# An antibody Fv against a Bacillaceae group-specific protein

A tyrosine one residue from the C terminus marks the site studied here on a group-specific protein from Bacillaceae. It ends a helix, and the site extends across nearby strands and loops that mix aromatic and charged side chains.

Target sequence: MNFYIASGLDNKEIVRRVRDRLIAAGHVHTYDWTKNSRAMAVADLRAIGITERDAVKASDVILVLLPGGKGTHIELGIGIGLEKKIHLYSDKEIAVNTATTFYYLDQIDYYYGELESFITYIIDLYA

Starting Fv: VH: QVQLVQSGAEVKKPGASVKVSCKAFGYTFTSYAIHWVRQAPGQGLEWVGWIHPLVGLSNYAQKFQGRVTMTRDTSISTAYMELSRLRSDDTAVYYCARRPQAPPAFDIWGQGTMVTVSS VL: DIQMTQSPSSVSASVGDRVTIACRASESVYKLLNWYQQRPGKAPQLLIYAASRLQSGVPSRFSGSGSGTDFTLTINSLQPEDFATYYCQQDWKRPTTFGGGTKLEIK

Co-folded model of the target and the binder:
Amino acid sequence: MNFYIASGLDNKEIVRRVRDRLIAAGHVHTYDWTKNSRAMAVADLRAIGITERDAVKASDVILVLLPGGKGTHIELGIGIGLEKKIHLYSDKEIAVNTATTFYYLDQIDYYYGELESFITYIIDLYA
Amino acid sequence: QVQLVQSGAEVKKPGASVKVSCKAFGYTFTSYAIHWVRQAPGQGLEWVGWIHPLVGLSNYAQKFQGRVTMTRDTSISTAYMELSRLRSDDTAVYYCARRPQAPPAFDIWGQGTMVTVSS
Amino acid sequence: DIQMTQSPSSVSASVGDRVTIACRASESVYKLLNWYQQRPGKAPQLLIYAASRLQSGVPSRFSGSGSGTDFTLTINSLQPEDFATYYCQQDWKRPTTFGGGTKLEIK
Repeated sequence: MNFYIASGLDNKEIVRRVRDRLIAAGHVHTYDWTKNSRAMAVADLRAIGITERDAVKASDVILVLLPGGKGTHIELGIGIGLEKKIHLYSDKEIAVNTATTFYYLDQIDYYYGELESFITYIIDLYA
Repeated sequence: QVQLVQSGAEVKKPGASVKVSCKAFGYTFTSYAIHWVRQAPGQGLEWVGWIHPLVGLSNYAQKFQGRVTMTRDTSISTAYMELSRLRSDDTAVYYCARRPQAPPAFDIWGQGTMVTVSS
Repeated sequence: DIQMTQSPSSVSASVGDRVTIACRASESVYKLLNWYQQRPGKAPQLLIYAASRLQSGVPSRFSGSGSGTDFTLTINSLQPEDFATYYCQQDWKRPTTFGGGTKLEIK
């Protein structure tokens, strides 16, 4: 399957772990934003935004690795609107006061716990 | 230990409404979506809709849109399905089922509630 | 909506037999395919999830296989309690949909 990983910029290491495991399992990473250079010009920001939007559109599955920032949640919203399958991950159960109502949509499958357990679970579902 | 217990059988006339309850035991009610599935006599399973009890978000199969309302009362760990403008072809057993987000399956089912619609 | 087609619609078999039930999806559901057992007069019970994973408490004579569009439930060495109706269900896309069921009857 084609997959996109949405997460915060501080999560590059866990994004790369998930990326590597799913690629090794034969899946297609639609866009790897963890390889992006720092963008300074408006044209560069626009190009990155177009690429990320189009990568979400090309994906069968969106993996949202919390915590995430504004960009992560915009990508979640794009995935919801396009009726994509979305797996939401966090290392600990989300506190209600930090959650958005969109996390509770039935197209969102939430998993919390050890990252390795989540990776194994996703690989099993899409094997 | 973990179980869903539904309200008793109902007999209704066409045009009436029915409200079926589903009480959860042995787990955190607000952590799992509740789905409703019905089965007409001698027939297969038909999905009606779902509710997430934490925030009350719901979605219904298109066939039932405008006739079904799903609600919950978190203080008594109970979900409800109300079906209005009943027709004879609404005669069925109505099940509630728990759906974890992982694995994505109906792992616990209520015992079912027979709703009979007859003139 | 993803249509789920089960075959056969019914099968007669004897205790000790091996039975295979097929489920086909109208488009790929990957391995997001579940199997339920419904005994007469009872609620359905989860048997297999993720195409091949046995639910806790399910005997090892049950097995599931497949990925994509074609799935199989196999029951080895049928027991009297296995005479029931079996349903597949996809959970890849909304709305979630069920197969029409396969009734397993004693010969």

All structures and effects on binding are computed predictions rather than measurements. Binder residues carry HC (heavy chain) or LC (light chain), residues without a prefix belong to the target, and numbering is sequential along each chain. Each trial mutates the parent, the best design so far.

## CDR-L3 and neighbouring loops

In trial 1, LC R94G produces essentially unaltered predicted binding. LC Arg94, in CDR-L3, forms a salt bridge with the target's Asp106, whereas glycine makes no lasting contact. Hydrogen bonds from HC Trp50 to Asp106 and from LC Ser67 to the Ala127 backbone also disappear, suggesting that these polar links add little net stability. The parent stays.

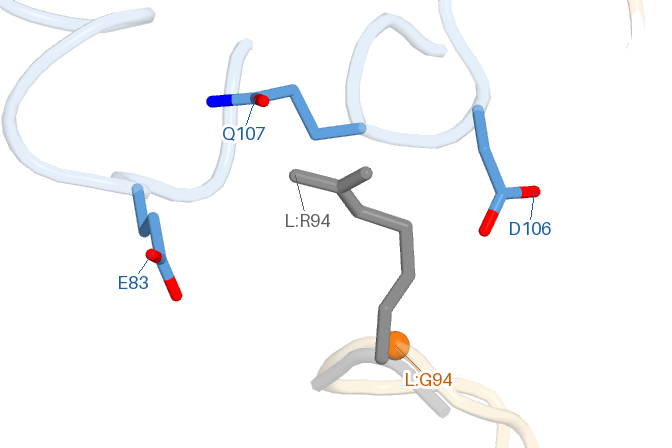
LC R94G beside target Glu83, Asp106 and Gln107, with the old side chain gray, the new one orange and target residues blue. Only one of the repeated predictions is pictured each time, with dashes for its possible hydrogen bonds; the discussion ignores those that don't recur across predictions.

Trial 2 combines HC W50I, LC Y30S and LC W92D, and the computed verdict is strongly destabilizing for binding. In the parent, HC Trp50 lies against Leu105 and Asp106, LC Tyr30 against Met1 and Tyr126, and LC Trp92 against Asp60, Val61, Lys85 and Tyr126. The variant cannot be placed reliably and is dropped. Losing so much aromatic surface is a plausible cause, although no single mutation can be blamed.

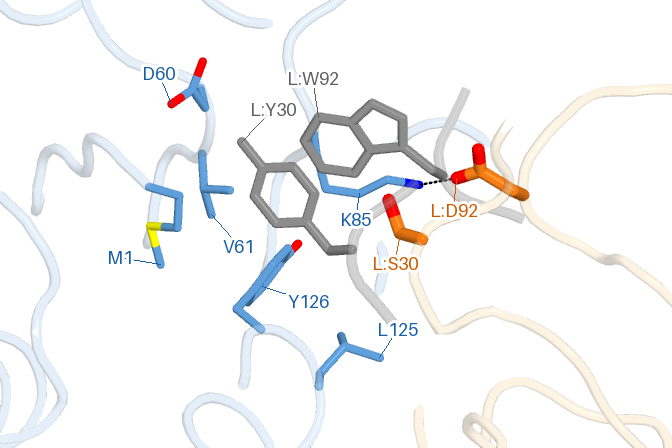
LC W92D and LC Y30S with target Met1, Asp60, Lys85 and Tyr126.

What LC W92F does in trial 3 is boost predicted binding. Phenylalanine gives up the contacts with Asp60 and Val61 but keeps Lys85 and Tyr126. The smaller ring may fit better between the lysine's aliphatic stem and the tyrosine. This variant becomes the parent.

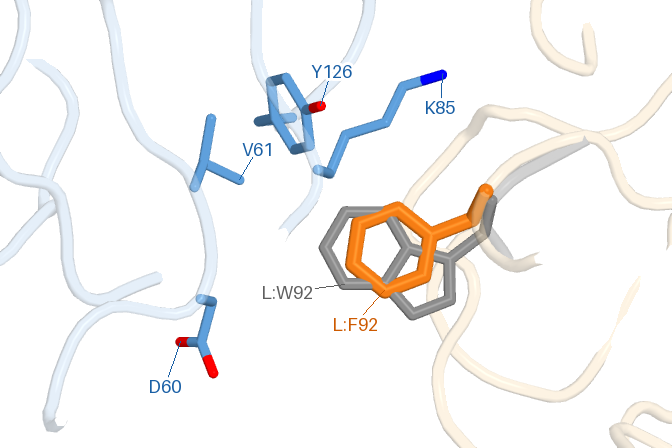
LC W92F with target Asp60, Val61, Lys85 and Tyr126.

## Around His87 and Lys85

The trial 4 variant, HC Y32F with LC L32F, is predicted to be affinity-enhancing. HC position 32 has no persistent target contact with either ring. In CDR-L1, LC Phe32 retains leucine's contacts with Leu125 and Tyr126 and also reaches His87. A backbone hydrogen bond to Lys85 shifts from LC Asp91 to LC Phe92, and LC Tyr30 loses a hydrogen bond to Asp60. Fuller packing near His87 may explain the gain, but neither mutation is isolated. Both are carried forward.

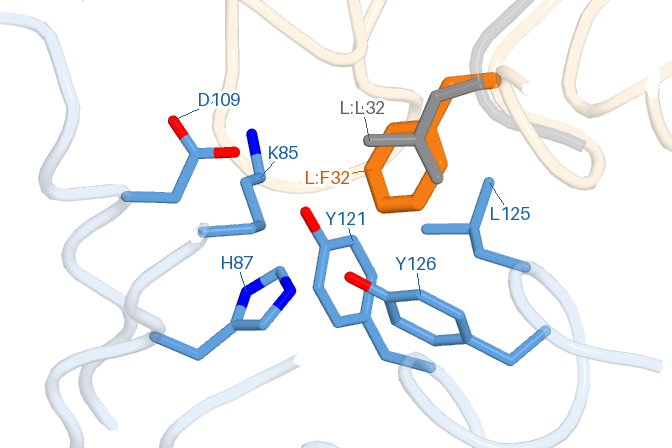
LC L32F with target His87, Leu125 and Tyr126.

In trial 5, the variant with HC L57R and LC F32L is modelled to bind the target worse. The arginine rests against Tyr104 as leucine does, while LC Leu32 falls short of His87. LC Asp91 regains its backbone bond to Lys85, and LC Arg94 approaches that like-charged lysine. The result supports a ring at LC position 32, although HC L57R may share the cost. Neither mutation is kept.

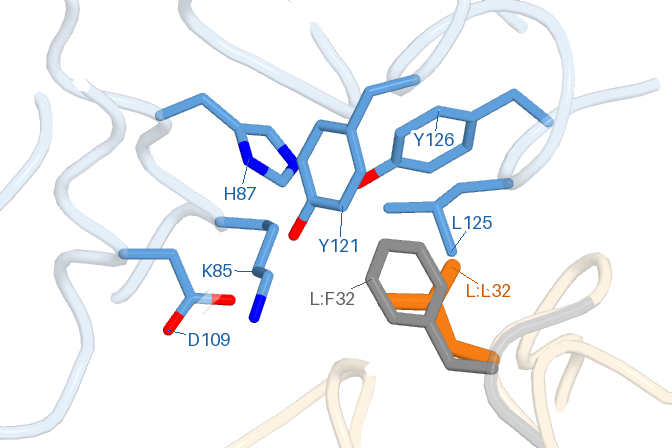
LC F32L with target His87, Leu125 and Tyr126.

Trial 6 evaluates HC S31Y, HC W50H and LC F92W, and this binder is expected to bind far more weakly than the parent. HC position 31 trades a glancing contact with Tyr112 for packing against Glu93. HC His50 touches Asp106 without tryptophan's hydrogen bond, and LC Trp92 adds Val61 to the contacts of phenylalanine. Reversing trial 3 probably accounts for part of the loss, but the shares cannot be separated. The parent is retained.

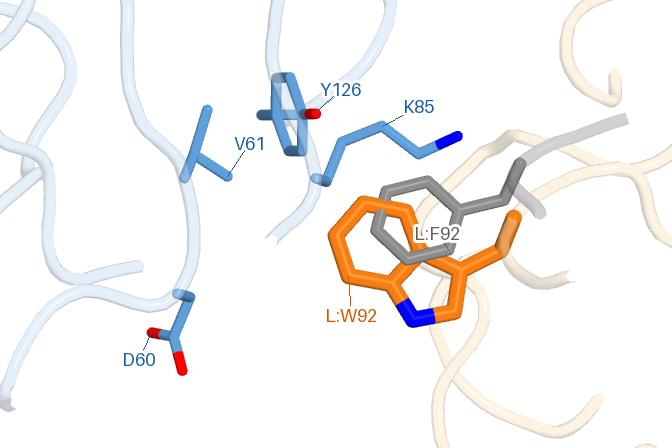
LC F92W with target Asp60, Val61, Lys85 and Tyr126.

## The heavy-chain loops and Thr101

In trial 7, HC A33E, HC L57I and HC P100R together produce tighter predicted binding. In CDR-H2, HC Leu57 contacts Tyr104, whereas the branched isoleucine meets Thr101. HC positions 33 and 100 make no sustained target contact before or after, but HC Pro103 now settles against Tyr121. A small rearrangement of CDR-H3 is possible, though the contacts do not reveal which mutation helps. All three enter the parent.

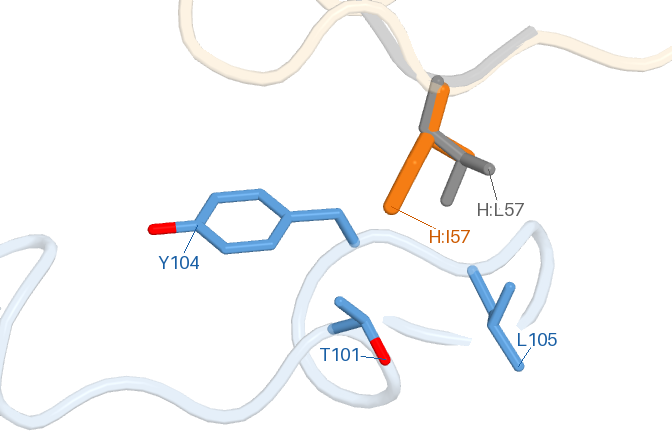
HC L57I with target Thr101, Tyr104 and Leu105, the old binder superimposed on the new pose.

## The light chain around Met1 and Tyr126

For LC Y30I with LC D91P, in trial 8, the predicted verdict is a large destabilization of binding. Isoleucine keeps Tyr126 but loses Met1, and proline removes a marginal contact with Lys85. CDR-H2 also loses packing against Tyr104, Leu105 and Asp106, although LC Arg94 gains a salt bridge to Asp106. Either the smaller side chain or proline's backbone constraint could shift the Fv. The pair is discarded.

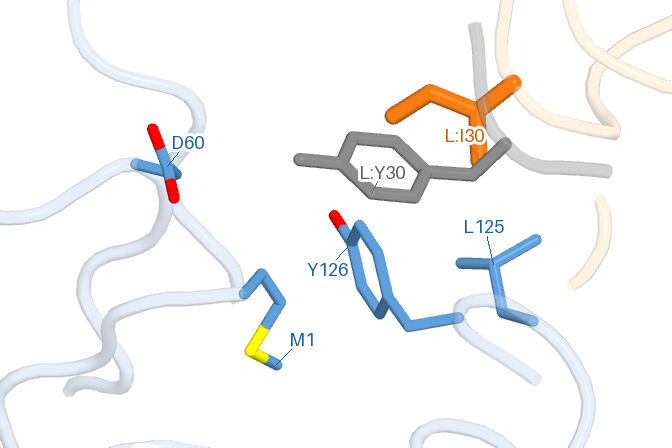
LC Y30I with target Met1, Asp60, Leu125 and Tyr126.

What LC Y30M does alone, in trial 9, is sharply reduce predicted binding. Methionine likewise touches Tyr126 but not Met1. The backbone hydrogen bond between LC Lys31 and Leu125 is lost, as is the packing of LC Phe92 against Tyr126. New contacts from LC Phe32 to Lys85 and a salt bridge from LC Arg94 to Asp106 do not compensate. Tyrosine seems to brace the target's two termini in a way that a flexible side chain cannot, and it stays in the parent.

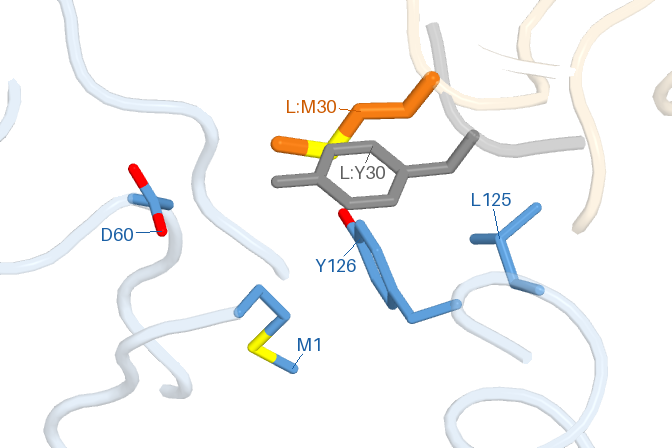
LC Y30M with target Met1, Asp60, Leu125 and Tyr126.

In trial 10, LC F92S is classed as affinity-lowering by the prediction. Serine preserves the backbone hydrogen bond to Lys85, which needs no particular side chain, but loses the ring's packing against Lys85 and Tyr126. LC Phe32 and LC Arg94 make the same gains as in trial 9. Taken with trial 3, this suggests a space that phenylalanine fills better than either serine or tryptophan. The parent is unchanged.

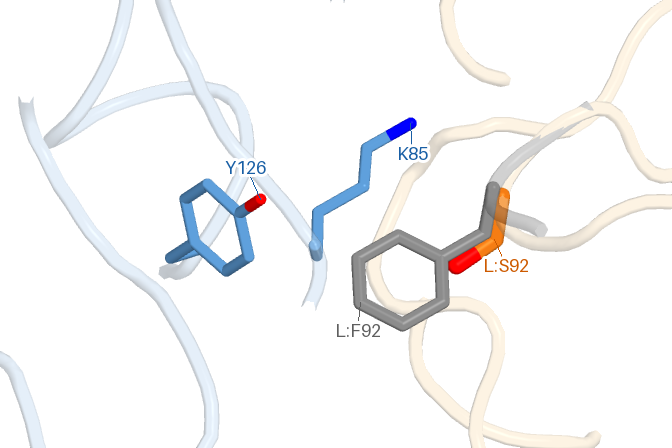
LC F92S with target Lys85 and Tyr126.

## CDR-H3 and CDR-L1 across the strands and helix

The trial 11 variant, HC Q101I with HC P103L, is predicted to bind the target worse. In CDR-H3, position 101 moves from Tyr110 to Tyr112, and HC Leu103 adds Leu125 to proline's contact with Tyr121. Other contacts appear too, but HC Trp50 leaves Leu105 and HC Leu54 leaves Tyr104. The added hydrophobic bulk, or the loss of proline's rigidity, may disturb how the heavy chain sits. Neither mutation is adopted.

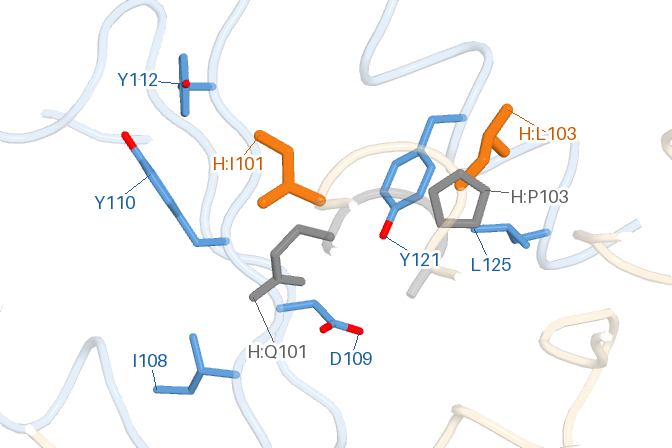
HC Q101I and HC P103L with target Tyr110, Tyr112, Tyr121 and Leu125.

Trial 12 evaluates LC Y30F with LC F32W, a binder computed to bind much more weakly than the parent. LC Phe30 still meets Met1 and Tyr126. LC Trp32 keeps the earlier contacts, adds Lys85 and Asp109, and forms a hydrogen bond to Tyr126. These contacts do not explain the loss, for which crowding by the indole and the missing tyrosine hydroxyl are both candidates. The parent stands.

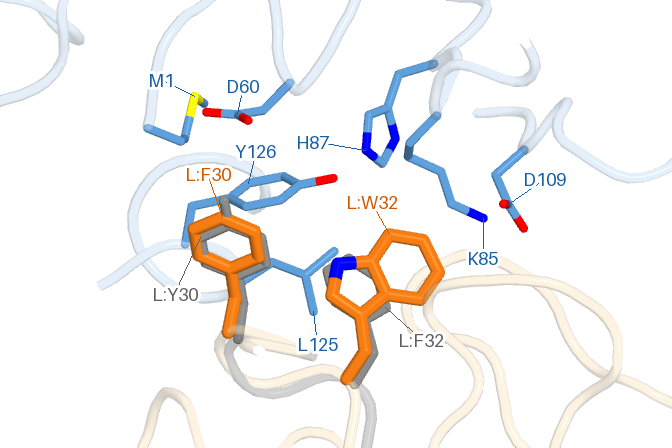
LC F32W and LC Y30F with target Met1, Lys85, His87, Asp109 and Tyr126.

In trial 13, HC L54D, HC A102H and LC R94K produce about the same predicted binding as the parent. HC Asp54 only grazes Val96, where leucine lies against both Val96 and Tyr104. HC His102 keeps alanine's contacts with Tyr111 and Tyr121 and adds hydrogen bonds to Asp109 and the Tyr110 backbone. LC Lys94 touches Asp106 as arginine does. HC Arg99 loses its salt bridge to Asp109, and packing against Leu105 and Tyr110 lapses. Gains and losses may cancel, and the parent is kept.

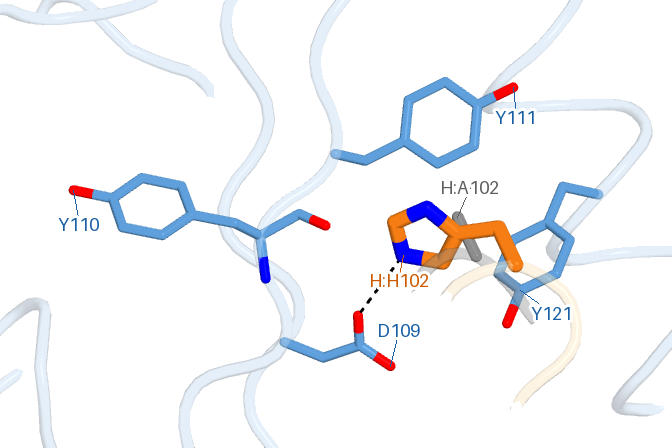
HC A102H with target Asp109, Tyr110, Tyr111 and Tyr121.

Trial 14 pairs LC Y30R with LC F32Y, and the modelled verdict is severely destabilizing for binding. The parent's rings cover Met1, His87, Leu125 and Tyr126, but the variant yields no trustworthy arrangement for comparison. Extra charge and polarity may be poorly tolerated on this largely nonpolar patch. The variant is set aside.

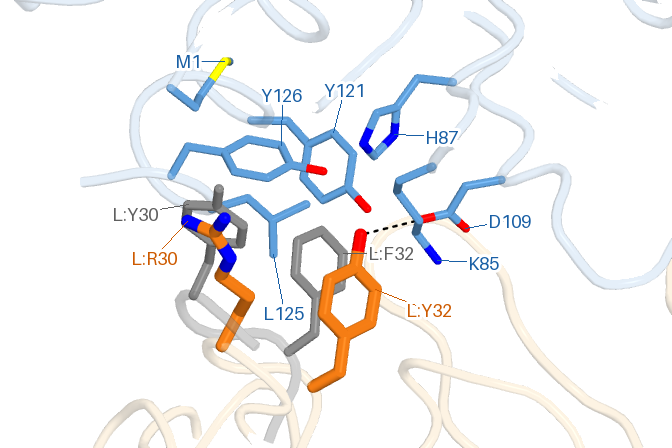
LC F32Y and LC Y30R with target Met1, His87, Leu125 and Tyr126.

What LC Y30S does in trial 15 is greatly reduce expected binding. Serine remains against Tyr126 but loses Met1, while LC Phe32 picks up Lys85. A small polar residue thus fares as poorly as methionine, strengthening the inference that tyrosine's reach to Met1 matters. This mutation may also explain much of trial 2, and it is not kept.

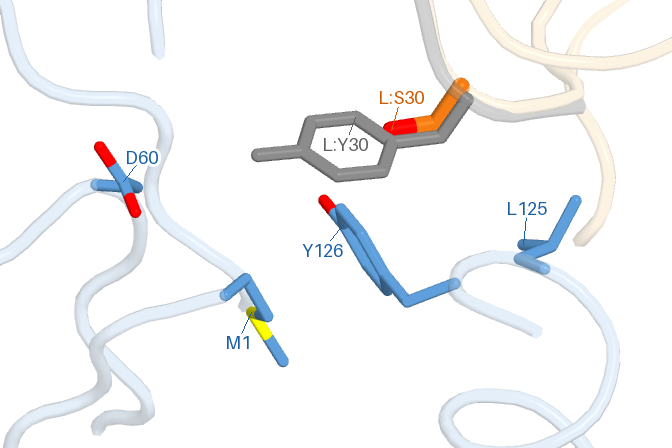
LC Y30S with target Met1, Asp60, Leu125 and Tyr126.

The trial 16 variant, carrying HC R99L, HC Q101D and LC Y30V, is predicted to be strongly affinity-lowering. The Fv adopts a different pose. HC Leu99 has no stable contact in place of the salt bridge to Asp109, and HC position 101 leaves Tyr110 to put its new aspartate beside the like-charged Asp60. LC Val30 abandons Met1 and Tyr126 and merely brushes Asp106 and Gln107. Removing anchors from both chains probably undoes the original fit. The parent is retained.

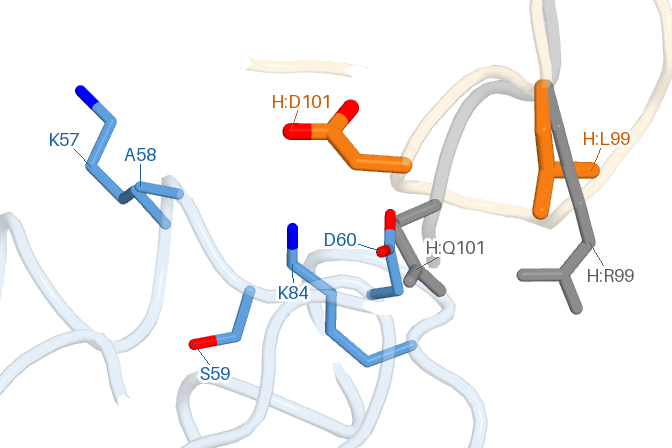
HC Q101D and HC R99L with target Lys57, Asp60 and Lys84, the old binder superimposed on the new pose.

In trial 17, the LC F32Y variant is predicted to bind the target worse. Tyrosine keeps Leu125 and Tyr126, reaches Lys85, and forms hydrogen bonds to His87 and Tyr126, while LC Arg94 gains its salt bridge to Asp106. However, the ring no longer packs against His87, and LC Phe92 loses Tyr126. Accommodating the hydroxyl apparently costs more in packing and desolvation than its bonds return. Phenylalanine stays.

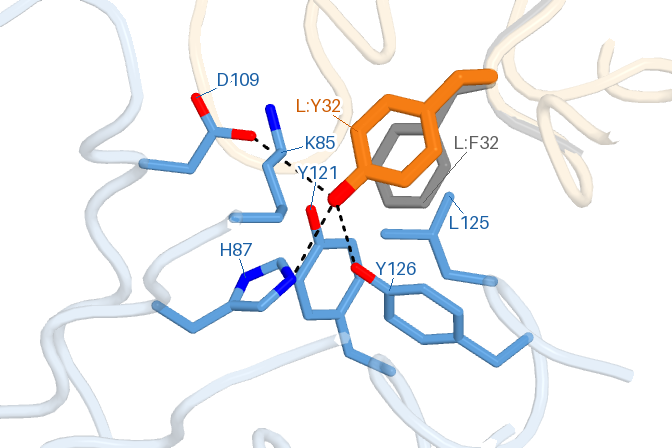
LC F32Y with target Lys85, His87, Leu125 and Tyr126.

## The interface as a whole

The best design is the one from trial 7, with far better predicted binding than the start and a confidently modelled interface. It carries HC Y32F, HC A33E, HC L57I, HC P100R, LC L32F and LC W92F.

Final Fv: VH: QVQLVQSGAEVKKPGASVKVSCKAFGYTFTSFEIHWVRQAPGQGLEWVGWIHPLVGISNYAQKFQGRVTMTRDTSISTAYMELSRLRSDDTAVYYCARRRQAPPAFDIWGQGTMVTVSS VL: DIQMTQSPSSVSASVGDRVTIACRASESVYKFLNWYQQRPGKAPQLLIYAASRLQSGVPSRFSGSGSGTDFTLTINSLQPEDFATYYCQQDFKRPTTFGGGTKLEIK

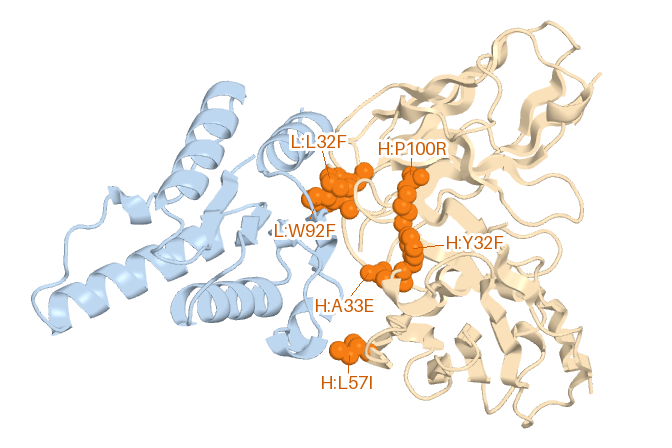
The final complex, with the target pale blue, the binder pale orange and side chains that differ from the start as orange spheres.

Above all, the predictions favor light-chain aromatic rings gathered around the target's Tyr126. LC position 30 prefers tyrosine, which also reaches Met1; every variant replacing it is predicted to bind far worse, although only methionine and serine are tested alone. LC position 32 prefers phenylalanine against His87 and Leu125, and LC position 92 prefers phenylalanine against Lys85. Beside them, LC Lys31 bonds to the Leu125 backbone and LC Arg53 pairs with Asp124.

In the heavy chain, the favored design spreads aromatic and aliphatic CDR-H2 residues over Val96, Thr101, Tyr104 and Leu105, pairs HC Arg99 with Asp109, and sets HC Ala102 and HC Pro103 against Tyr121. These preferences are less certain, since no heavy-chain mutation is tested alone. The salt bridge from LC Arg94 appears dispensable.

The predictions argue against replacing LC Tyr30, against serine or tryptophan at LC position 92, and against adding a hydroxyl, and possibly bulk, at LC position 32. Around Tyr126, they favor rings that fit over side chains that simply make more contacts.